Client: The target is a DUF3368 domain-containing protein from Cyanophyceae: MIIISDTSPLCYLILIDCIDVLPKLYGQVIVTKTVYQELTAFGTPEKVKKWCQNLLEWLIIHSIDDNYDLELEQLDAGEKSAIILAEQISADLIILDEKFARKIAKSRGLNIIGLLGILYDACLAKLIKPSKFQELQQTNFFVSPQLIEDILNKIDHANV

The starting design is a 64-residue minibinder: SEEELLREIRAFFKRQGLDEKLEAALRRSAENGGDEEAFIDAVQDELDDAEFEVFMILFFPDQR

Predicted starting complex, target first:
């Protein structure tokens, strides 16, 4: 399974101590050099930069053939590079949270998952406790309490 | 059942305070064929990232 990630989902998973769900769910995760540079850039949370000092074998850094694409020029560099790589290597899944990037990726036939979807799947696989959704609310991740309540109720019904 | 699903979808949008966005999505869906794919696309246009992710988890998990 070939899975590529954008920057911000990785940051949040590191901040809430859930990054290890990724190898357990997916085996390996690929990032572009651009995404990796964003993870280690000035202004990135110190916890994330420290995590990146000892990269684990399951996180693969991959180069891209950077071809001009007018539609992708509207995206942040990390998002653009992730979509380029996903098309280049025929990725099975791309991890994206930004609305416009997700819409472009969908229109190009890419399969997409976001941070909430990863945490939901990790809960169903019993890799994390549902309380991780409350930990996410303590970050600057934009999500309403009502949305979190709805997903937690879904998890409870799935255990039946 | 489609009726039961739509009732649950309306409740979800109401809880989020997004009733007008659901009505806009239903209108746009009907203009674009009115099938399930047209509805999901119309909802995606109305919702933010987190709202749409949860919408799909709740109502269309096999199409995520």
């Amino acid at each position: 399974m070939i899975i590529i990630s954008d920057t911000s989902p990785l940051c949040y998973l590191i901040l809430i101590d859930c990054i290890d769900v990724l190898p357990k769910l997916y085996g390996q995760v690929i990032v572009t050099k651009t995404v990796y540079q964003e993870l280690t850039a000035f202004g990135t949370p110190e916890k994330v930069k420290k995590w990146c000092q000892n990269l684990l074998e399951w996180l693969i850094i991959h180069s891209i053939d950077d071809n001009y694409d007018l539609e992708l020029e509207q995206l942040d560099a990390g998002e653009k590079s992730a979509i380029i790589l996903a098309e280049q290597i025929s990725a099975d899944l791309i991890i994206l949270d930004e609305k416009f990037a997700r819409k472009i990726a969908k229109s190009r036939g890419l399969n997409i998952i976001g941070l909430l979807g990863i945490l939901y799947d990790a809960c169903l696989a019993k890799l994390i406790k549902p309380s991780k959704f409350q930990e996410l609310q303590q970050t600057n991740f934009f999500v309403s309490p009502q949305l979190i309540e709805d997903i937690l109720n879904k998890i409870d019904h799935a255990n039946v | 059942s489609e009726e039961e699903l739509l009732r649950e979808i309306r409740a979800f949008f109401k809880r989020q305070g997004l009733d007008e966005k659901l009505e806009a999505a239903l209108r746009r869906s009907a203009e674009n064929g009115g099938d399930e794919e047209a509805f999901i696309d119309a909802v995606q246009d109305e919702l933010d990232d987190a709202e749409f992710e949860v919408f799909m988890i709740l109502f269309f998990p096999d199409q995520r």

How does it sit?

Consultant: Nothing here is measured in a lab; structures and outcomes alike are computed. Residues numbered up to 64 are the binder's, and higher numbers are the target's. The binder's fourth helix runs from the target's Asp97 and Arg102 across Leu116, Tyr120, Leu147 and Ile151. Its acidic third helix faces Lys99, Lys103 and Lys106, its first helix meets Gln146, Leu147 and Asp150, and its terminal Arg64 pairs with Asp121.

Client: What does Asp49Lys do?

Consultant: It is predicted to be tolerated. Aspartate, early in the fourth helix, lies against the target's Asp97, Glu98 and Lys99 and hydrogen-bonds to the Lys99 backbone. Lysine touches Asp97 and Phe141 instead. The mixed charges here may explain why either sign serves. The starting design remains the current lead.

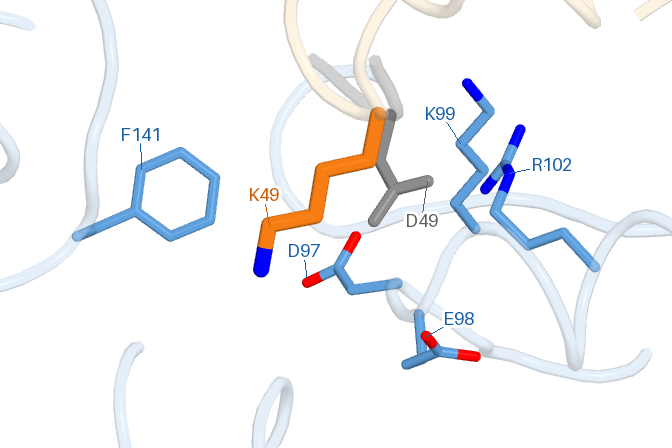
Asp49Lys near target Asp97, Glu98, Lys99 and Phe141, with the old side chain gray, the new one orange and target residues blue. Dashes in these pictures mark polar contacts in a single prediction; the text goes by what most predictions agree on, which may be fewer bonds.

Client: And Leu58Ile?

Consultant: This mutant is expected to bind about as well as the current lead. Both side chains rest against the target's Asp150 and Lys154, so moving the branch point seems to matter little.

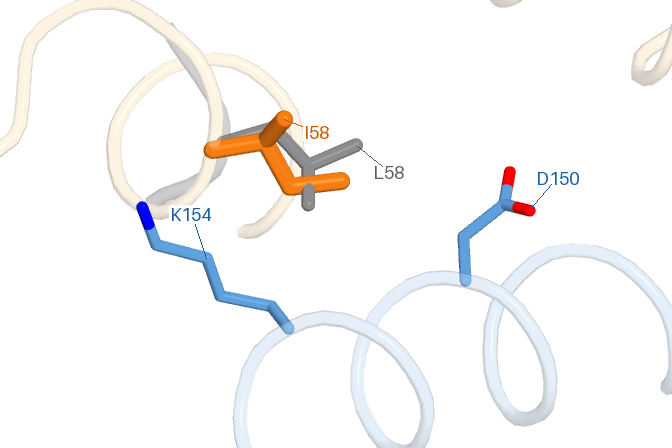
Leu58Ile beside target Asp150 and Lys154.

Client: What about Glu53Val?

Consultant: A weaker binder is expected. Glutamate forms a salt bridge with the target's Arg102 and hydrogen-bonds to the backbone of Gly114 and Gly117. Valine can do neither and keeps only the contact with Leu116, which suggests this site wants a polar partner.

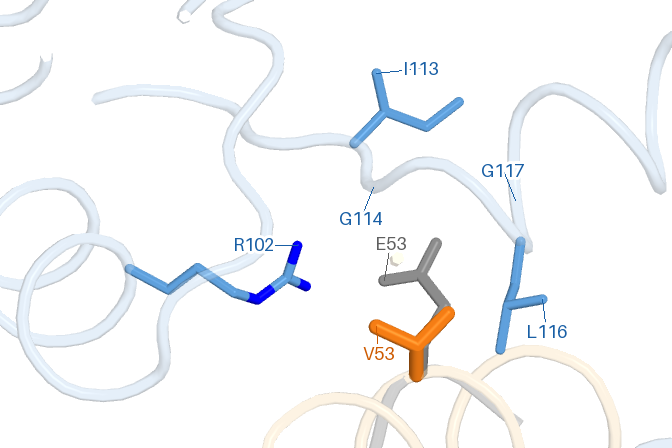
Glu53Val with target Arg102, Gly114, Leu116 and Gly117.

Client: How does Val54Phe fare?

Consultant: It is predicted to be damaging. Valine touches the target's Leu147, and the ring also reaches Asp150, Ile151 and Lys154. However, the binder's Ile57 loses Ile151 and Leu58 loses Asp150, so the added bulk probably displaces its neighbours.

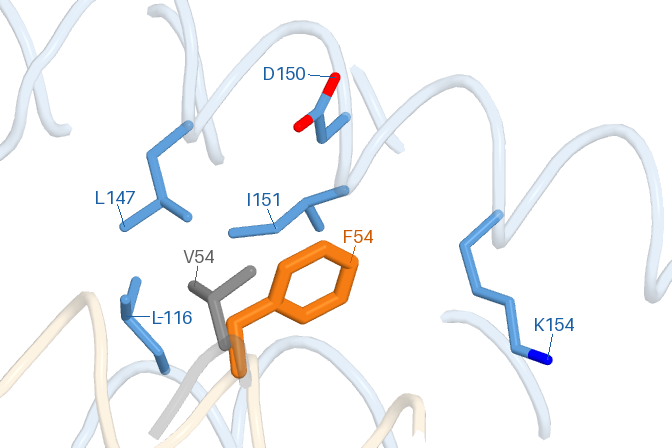
Val54Phe among target Leu147, Asp150, Ile151 and Lys154.

Client: And Glu51Gln?

Consultant: The prediction is that it is tolerated. Glutamine leans on the target's Leu147 just as glutamate does, so the charge appears dispensable. The current lead is still the starting design.

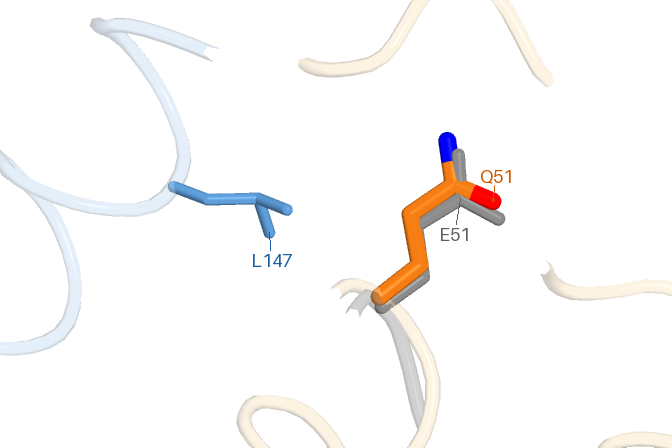
Glu51Gln next to target Leu147.

Client: Suppose Asp49Lys, Ile57Trp and Leu58Gln come together?

Consultant: That is predicted to be severely damaging. No reliable bound arrangement emerges, so new contacts cannot be read. Asp49Lys is tolerated alone, which casts suspicion on the other mutations: a bulky ring where Ile57 meets the target's Tyr120 and Ile151, and a polar group replacing Leu58.

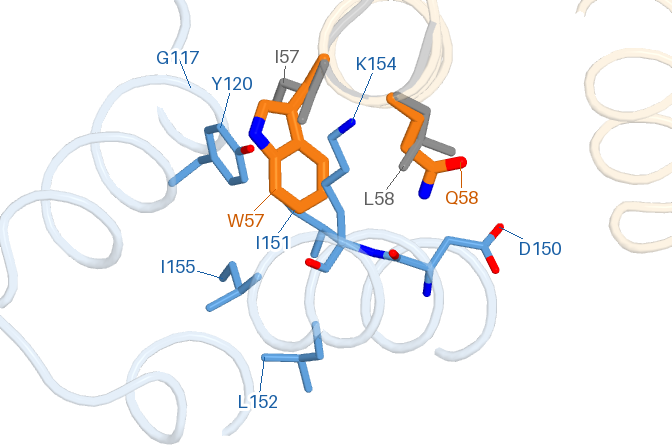
Ile57Trp and Leu58Gln, laid onto the earlier design's pose, near target Tyr120, Asp150, Ile151 and Lys154.

Client: What about Gln44Tyr, Asp48Ile and Glu53Trp?

Consultant: This mutant is expected to be a much weaker binder. Tyr44 trades a hydrogen bond with the target's Lys106 for contacts with Lys99 and Lys103, and loop residue 48 settles against Phe142, which it previously grazed. Trp53 spreads over Arg102 and Ile112 but gives up the salt bridge and backbone hydrogen bonds. That loss echoes Glu53Val, though no mutation is isolated here.

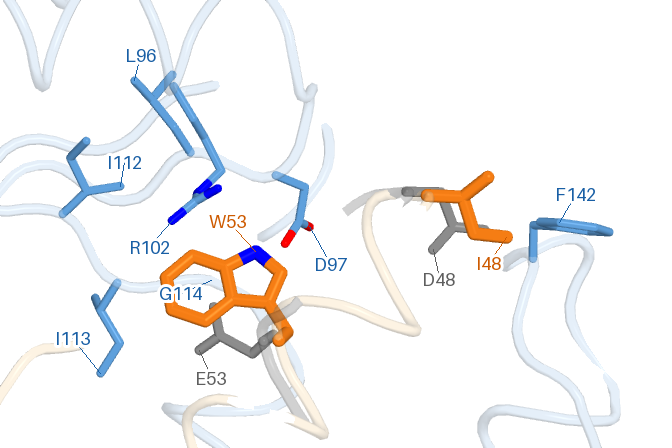
Glu53Trp and Asp48Ile with target Arg102, Ile112, Gly114 and Phe142.

Client: And Asp41Glu, Leu47Pro and Ile57Phe?

Consultant: Severe damage is predicted, and the model cannot place the binder with confidence. In the current lead, Asp41 pairs with the target's Lys106, the Leu47 backbone bonds to Lys99, and Ile57 meets Tyr120. Proline might distort the loop, or phenylalanine might crowd its site.

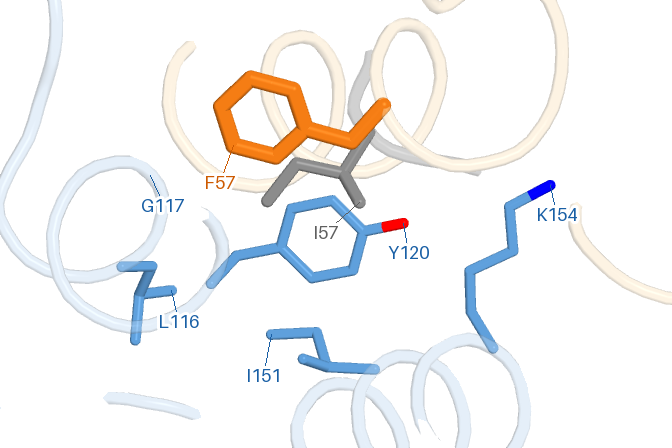
Ile57Phe near target Leu116, Tyr120 and Ile151.

Client: What comes of Asp41Arg, Leu47Phe and Asp49Leu?

Consultant: The combination is predicted to be damaging. Arg41 loses the salt bridge to the target's Lys106 and brings a positive charge toward a basic patch. Phe47 preserves the backbone bond to Lys99, while Leu49 touches Asp97 and Arg102 without aspartate's hydrogen bond. The blame cannot be apportioned.

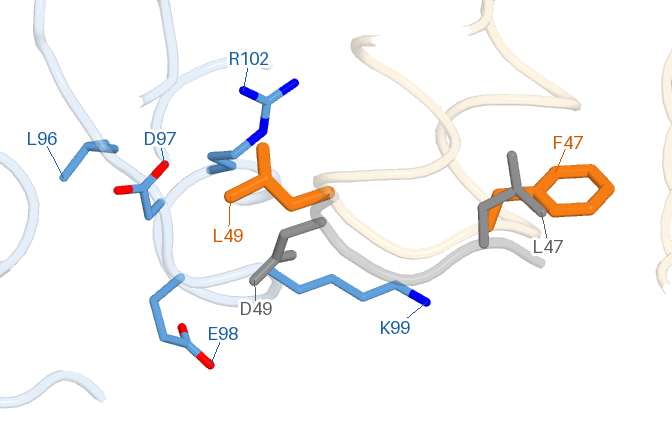
Asp49Leu and Leu47Phe by target Asp97, Lys99 and Arg102.

Client: How about Glu46Trp, Ile57Asn and Arg64Gln?

Consultant: A far weaker binder is expected, with no dependable placement on the target. Glu46 only brushes the target's Lys99 to begin with. Asparagine at 57 removes a hydrophobic partner for Tyr120 and Ile151, and glutamine at 64 cannot form the salt bridge to Asp121. Either could contribute.

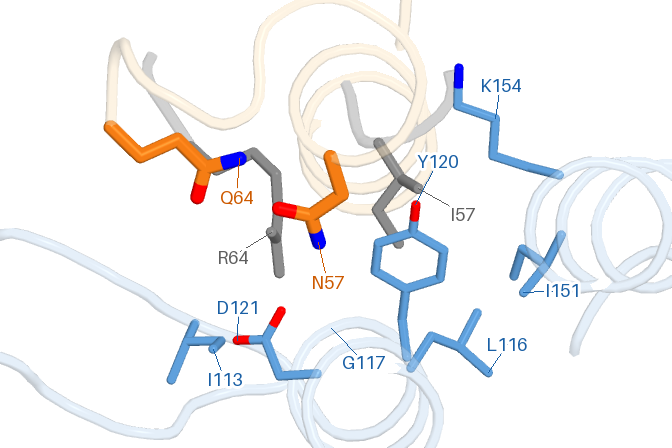
Ile57Asn and Arg64Gln with target Gly117, Tyr120, Asp121 and Ile151.

Client: And Gln44Glu, Glu53Asp and Val54Thr?

Consultant: These are predicted to be highly advantageous, and the mutant becomes the current lead. Glu44 turns a hydrogen bond with the target's Lys106 into a salt bridge. The shorter Asp53 keeps its bridge to Arg102, although it loses the glycine backbone bonds and sits near the like-charged Asp97. Thr54, about valine's size, touches Ile151 as well as Leu147. The binder's Asp49 also gains a bridge to Arg102. Better charge pairing and a snug fit may both help, but the credit belongs to the set.

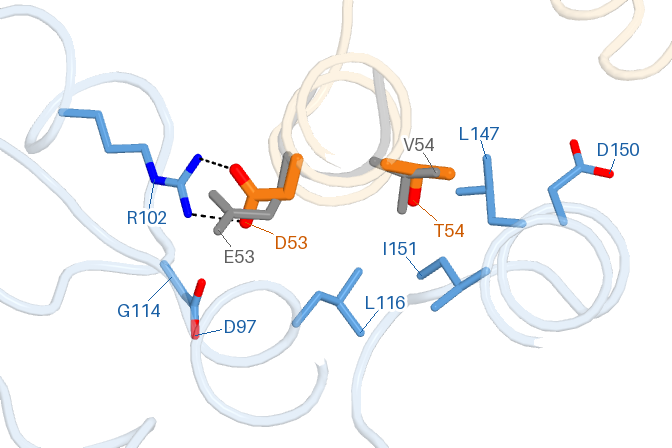
Glu53Asp and Val54Thr with target Asp97, Arg102, Leu147 and Ile151.

Client: On that background, what does Asp41Tyr do?

Consultant: It is predicted to be tolerated, and the current lead stays. The salt bridge to the target's Lys106 disappears and tyrosine finds no lasting partner. With the binder's Glu44 now pairing with that lysine, Asp41 may be redundant.

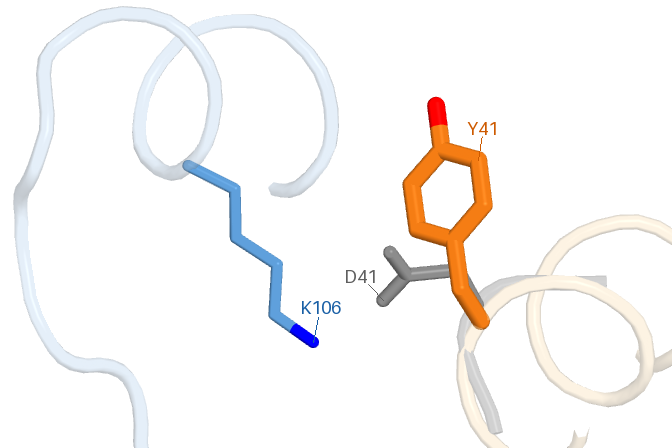
Asp41Tyr and target Lys106.

Client: What about Asp49Pro?

Consultant: This mutant is expected to be a stronger binder and takes over as the current lead. Aspartate's backbone hydrogen bonds to the target and its bridge to Arg102 go, while proline nestles against Asp97, Glu98, Lys99 and Arg102. The binder's Arg64 regains a hydrogen bond to the Gly117 backbone. Proline often suits the beginning of a helix, so its rigidity and compact shape may outweigh the lost bonds.

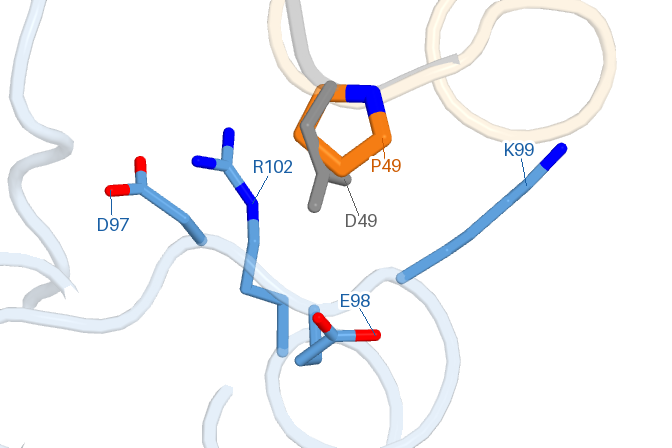
Asp49Pro against target Asp97, Glu98, Lys99 and Arg102.

Client: And Phe12Tyr, Pro49His and Thr54Tyr?

Consultant: They are predicted to be very damaging. Tyr12, in the first helix, largely leaves the target's Leu147. His49 moves from proline's site to Asn111 and Ile112, and Tyr54 exchanges Ile151 for Leu116. The binder's Gln16 also loses Leu147 and Asp150, suggesting that the whole binder shifts.

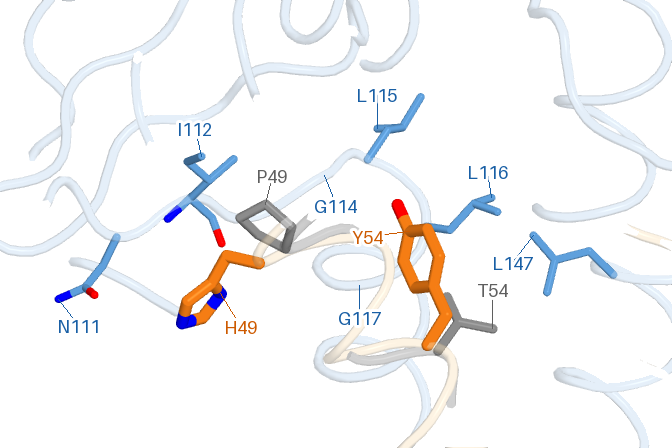
Pro49His and Thr54Tyr, with the old binder laid onto the new pose, near target Asn111, Ile112, Leu116 and Leu147.

Client: How do Asp41Trp, Pro49Ile and Thr54Phe fare?

Consultant: Expect a much weaker binder. Trp41 drops the bridge to the target's Lys106, and Ile49 keeps proline's neighbours except Glu98. Phe54 adds Asp150 while the binder's Leu58 loses it, as with Val54Phe. Crowding at 54 is a likely contributor, alongside the loss of proline.

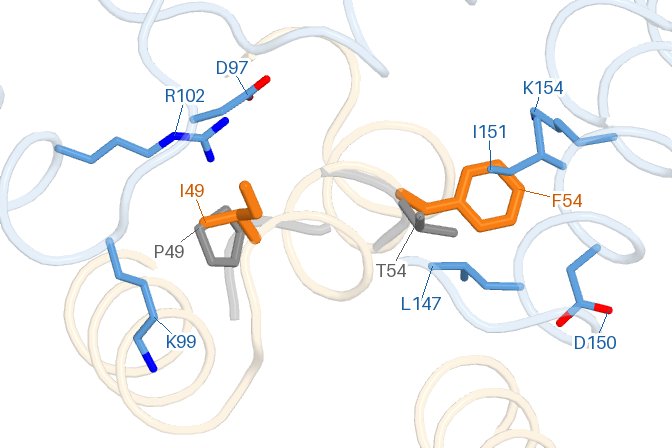
Pro49Ile and Thr54Phe with target Asp97, Arg102, Leu147, Asp150 and Ile151.

Client: What of Asp41Glu, Ile57Met and Arg64Ile?

Consultant: This set is predicted to be damaging. Glu41 scarcely reaches the target's Lys106, and Met57 keeps Tyr120 while adding Leu116. Ile64 forfeits both the Asp121 salt bridge and the Gly117 hydrogen bond, a plausible cost, though not one tested alone.

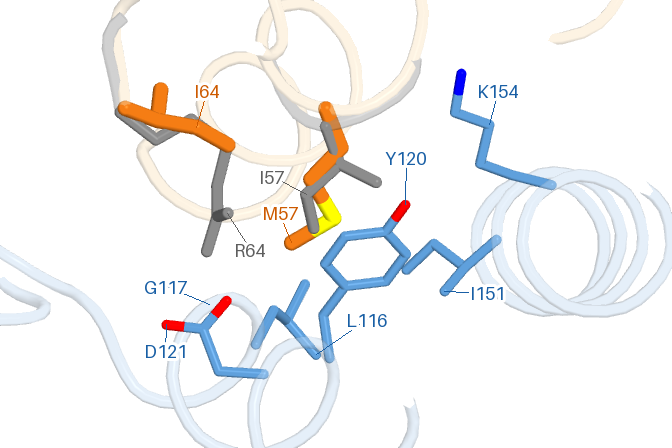
Ile57Met and Arg64Ile near target Leu116, Gly117, Tyr120 and Asp121.

Client: And Glu44Trp, Ala50Phe and Ile57Val?

Consultant: The mutant is expected to be a weaker binder. Trp44 swaps the bridge to the target's Lys106 for packing against Arg102, Lys106 and Ile112. Alanine at 50 touches only Val143, whereas phenylalanine also reaches Asp97, Leu116 and Phe141. Val57 still meets Tyr120. The binder's Asp45 and Leu47 lose their backbone bonds to Lys99.

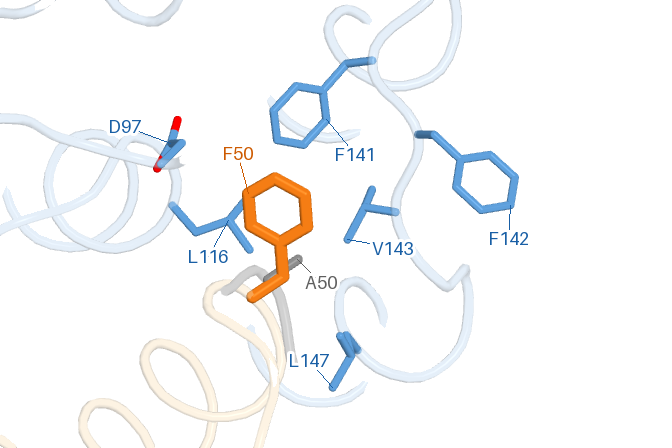
Ala50Phe among target Asp97, Leu116, Phe141 and Val143.

Client: What about Glu44Trp alone?

Consultant: Alone it is predicted to be tolerated, and the current lead is unchanged. Tryptophan makes the same contacts and the same Lys99 bonds vanish, while the binder's Asp48 gains a salt bridge to Lys99. These gains may offset the losses. The previous mutant's decline therefore probably involves Ala50Phe, Ile57Val or both.

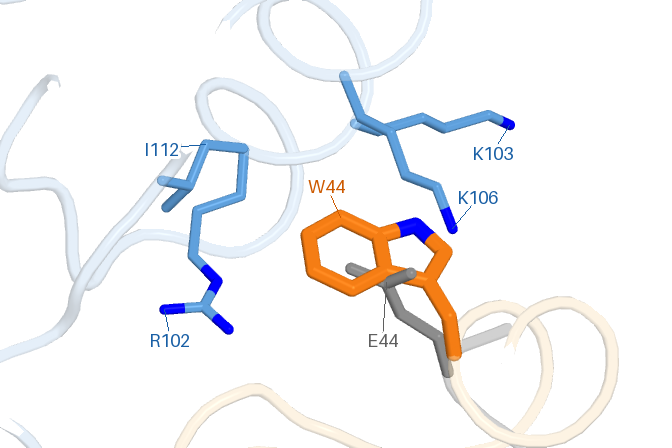
Glu44Trp beside target Arg102, Lys106 and Ile112.

Client: And Pro49Lys, Glu51Thr and Thr54Met?

Consultant: Heavy damage is predicted. Of proline's target contacts, Lys49 retains only Asp97. Thr51 still touches Leu147, and the longer Met54 adds Leu116 to Leu147 and Ile151. Losing proline and enlarging residue 54 may both hurt.

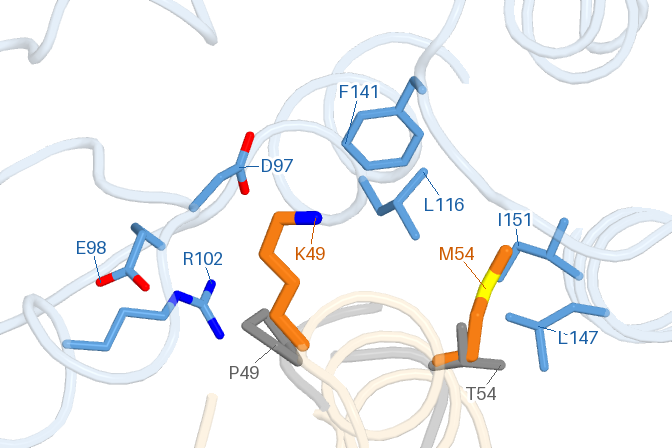
Pro49Lys and Thr54Met with target Asp97, Arg102, Leu116, Leu147 and Ile151.

Client: Which design is best overall?

Consultant: The one carrying Gln44Glu, Asp49Pro, Glu53Asp and Val54Thr. Its interface is modelled with confidence, and it is expected to be a much stronger binder than the starting design.

Its sequence is: SEEELLREIRAFFKRQGLDEKLEAALRRSAENGGDEEAFIDAVEDELDPAEFDTFMILFFPDQR

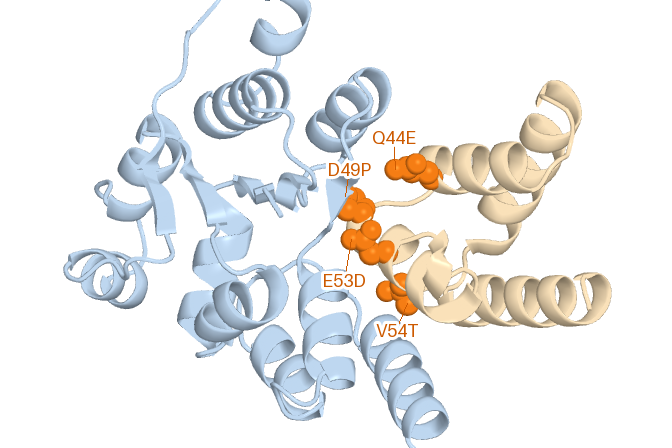
The final complex, with the target pale blue, the binder pale orange and the side chains that differ from the start as orange spheres.

Client: So what does this target want from a binder?

Consultant: The predictions favor a closely fitting fourth helix, with proline at 49 against the target's Asp97, Glu98, Lys99 and Arg102, an acid at 53 for Arg102, and a small residue such as threonine at 54 for Leu147 and Ile151. Glutamate at 44 suits Lys106, though tryptophan also serves, and positions 41, 51 and 58 accept the single changes tried.

They also favor keeping Phe12 on Leu147, Ala50 on Val143, Ile57 on Tyr120 and Arg64 paired with Asp121, although that evidence comes only from combined mutations. The clearest things to avoid are a hydrophobic residue at 53 and bulk at 54, even where a larger side chain touches more of the target.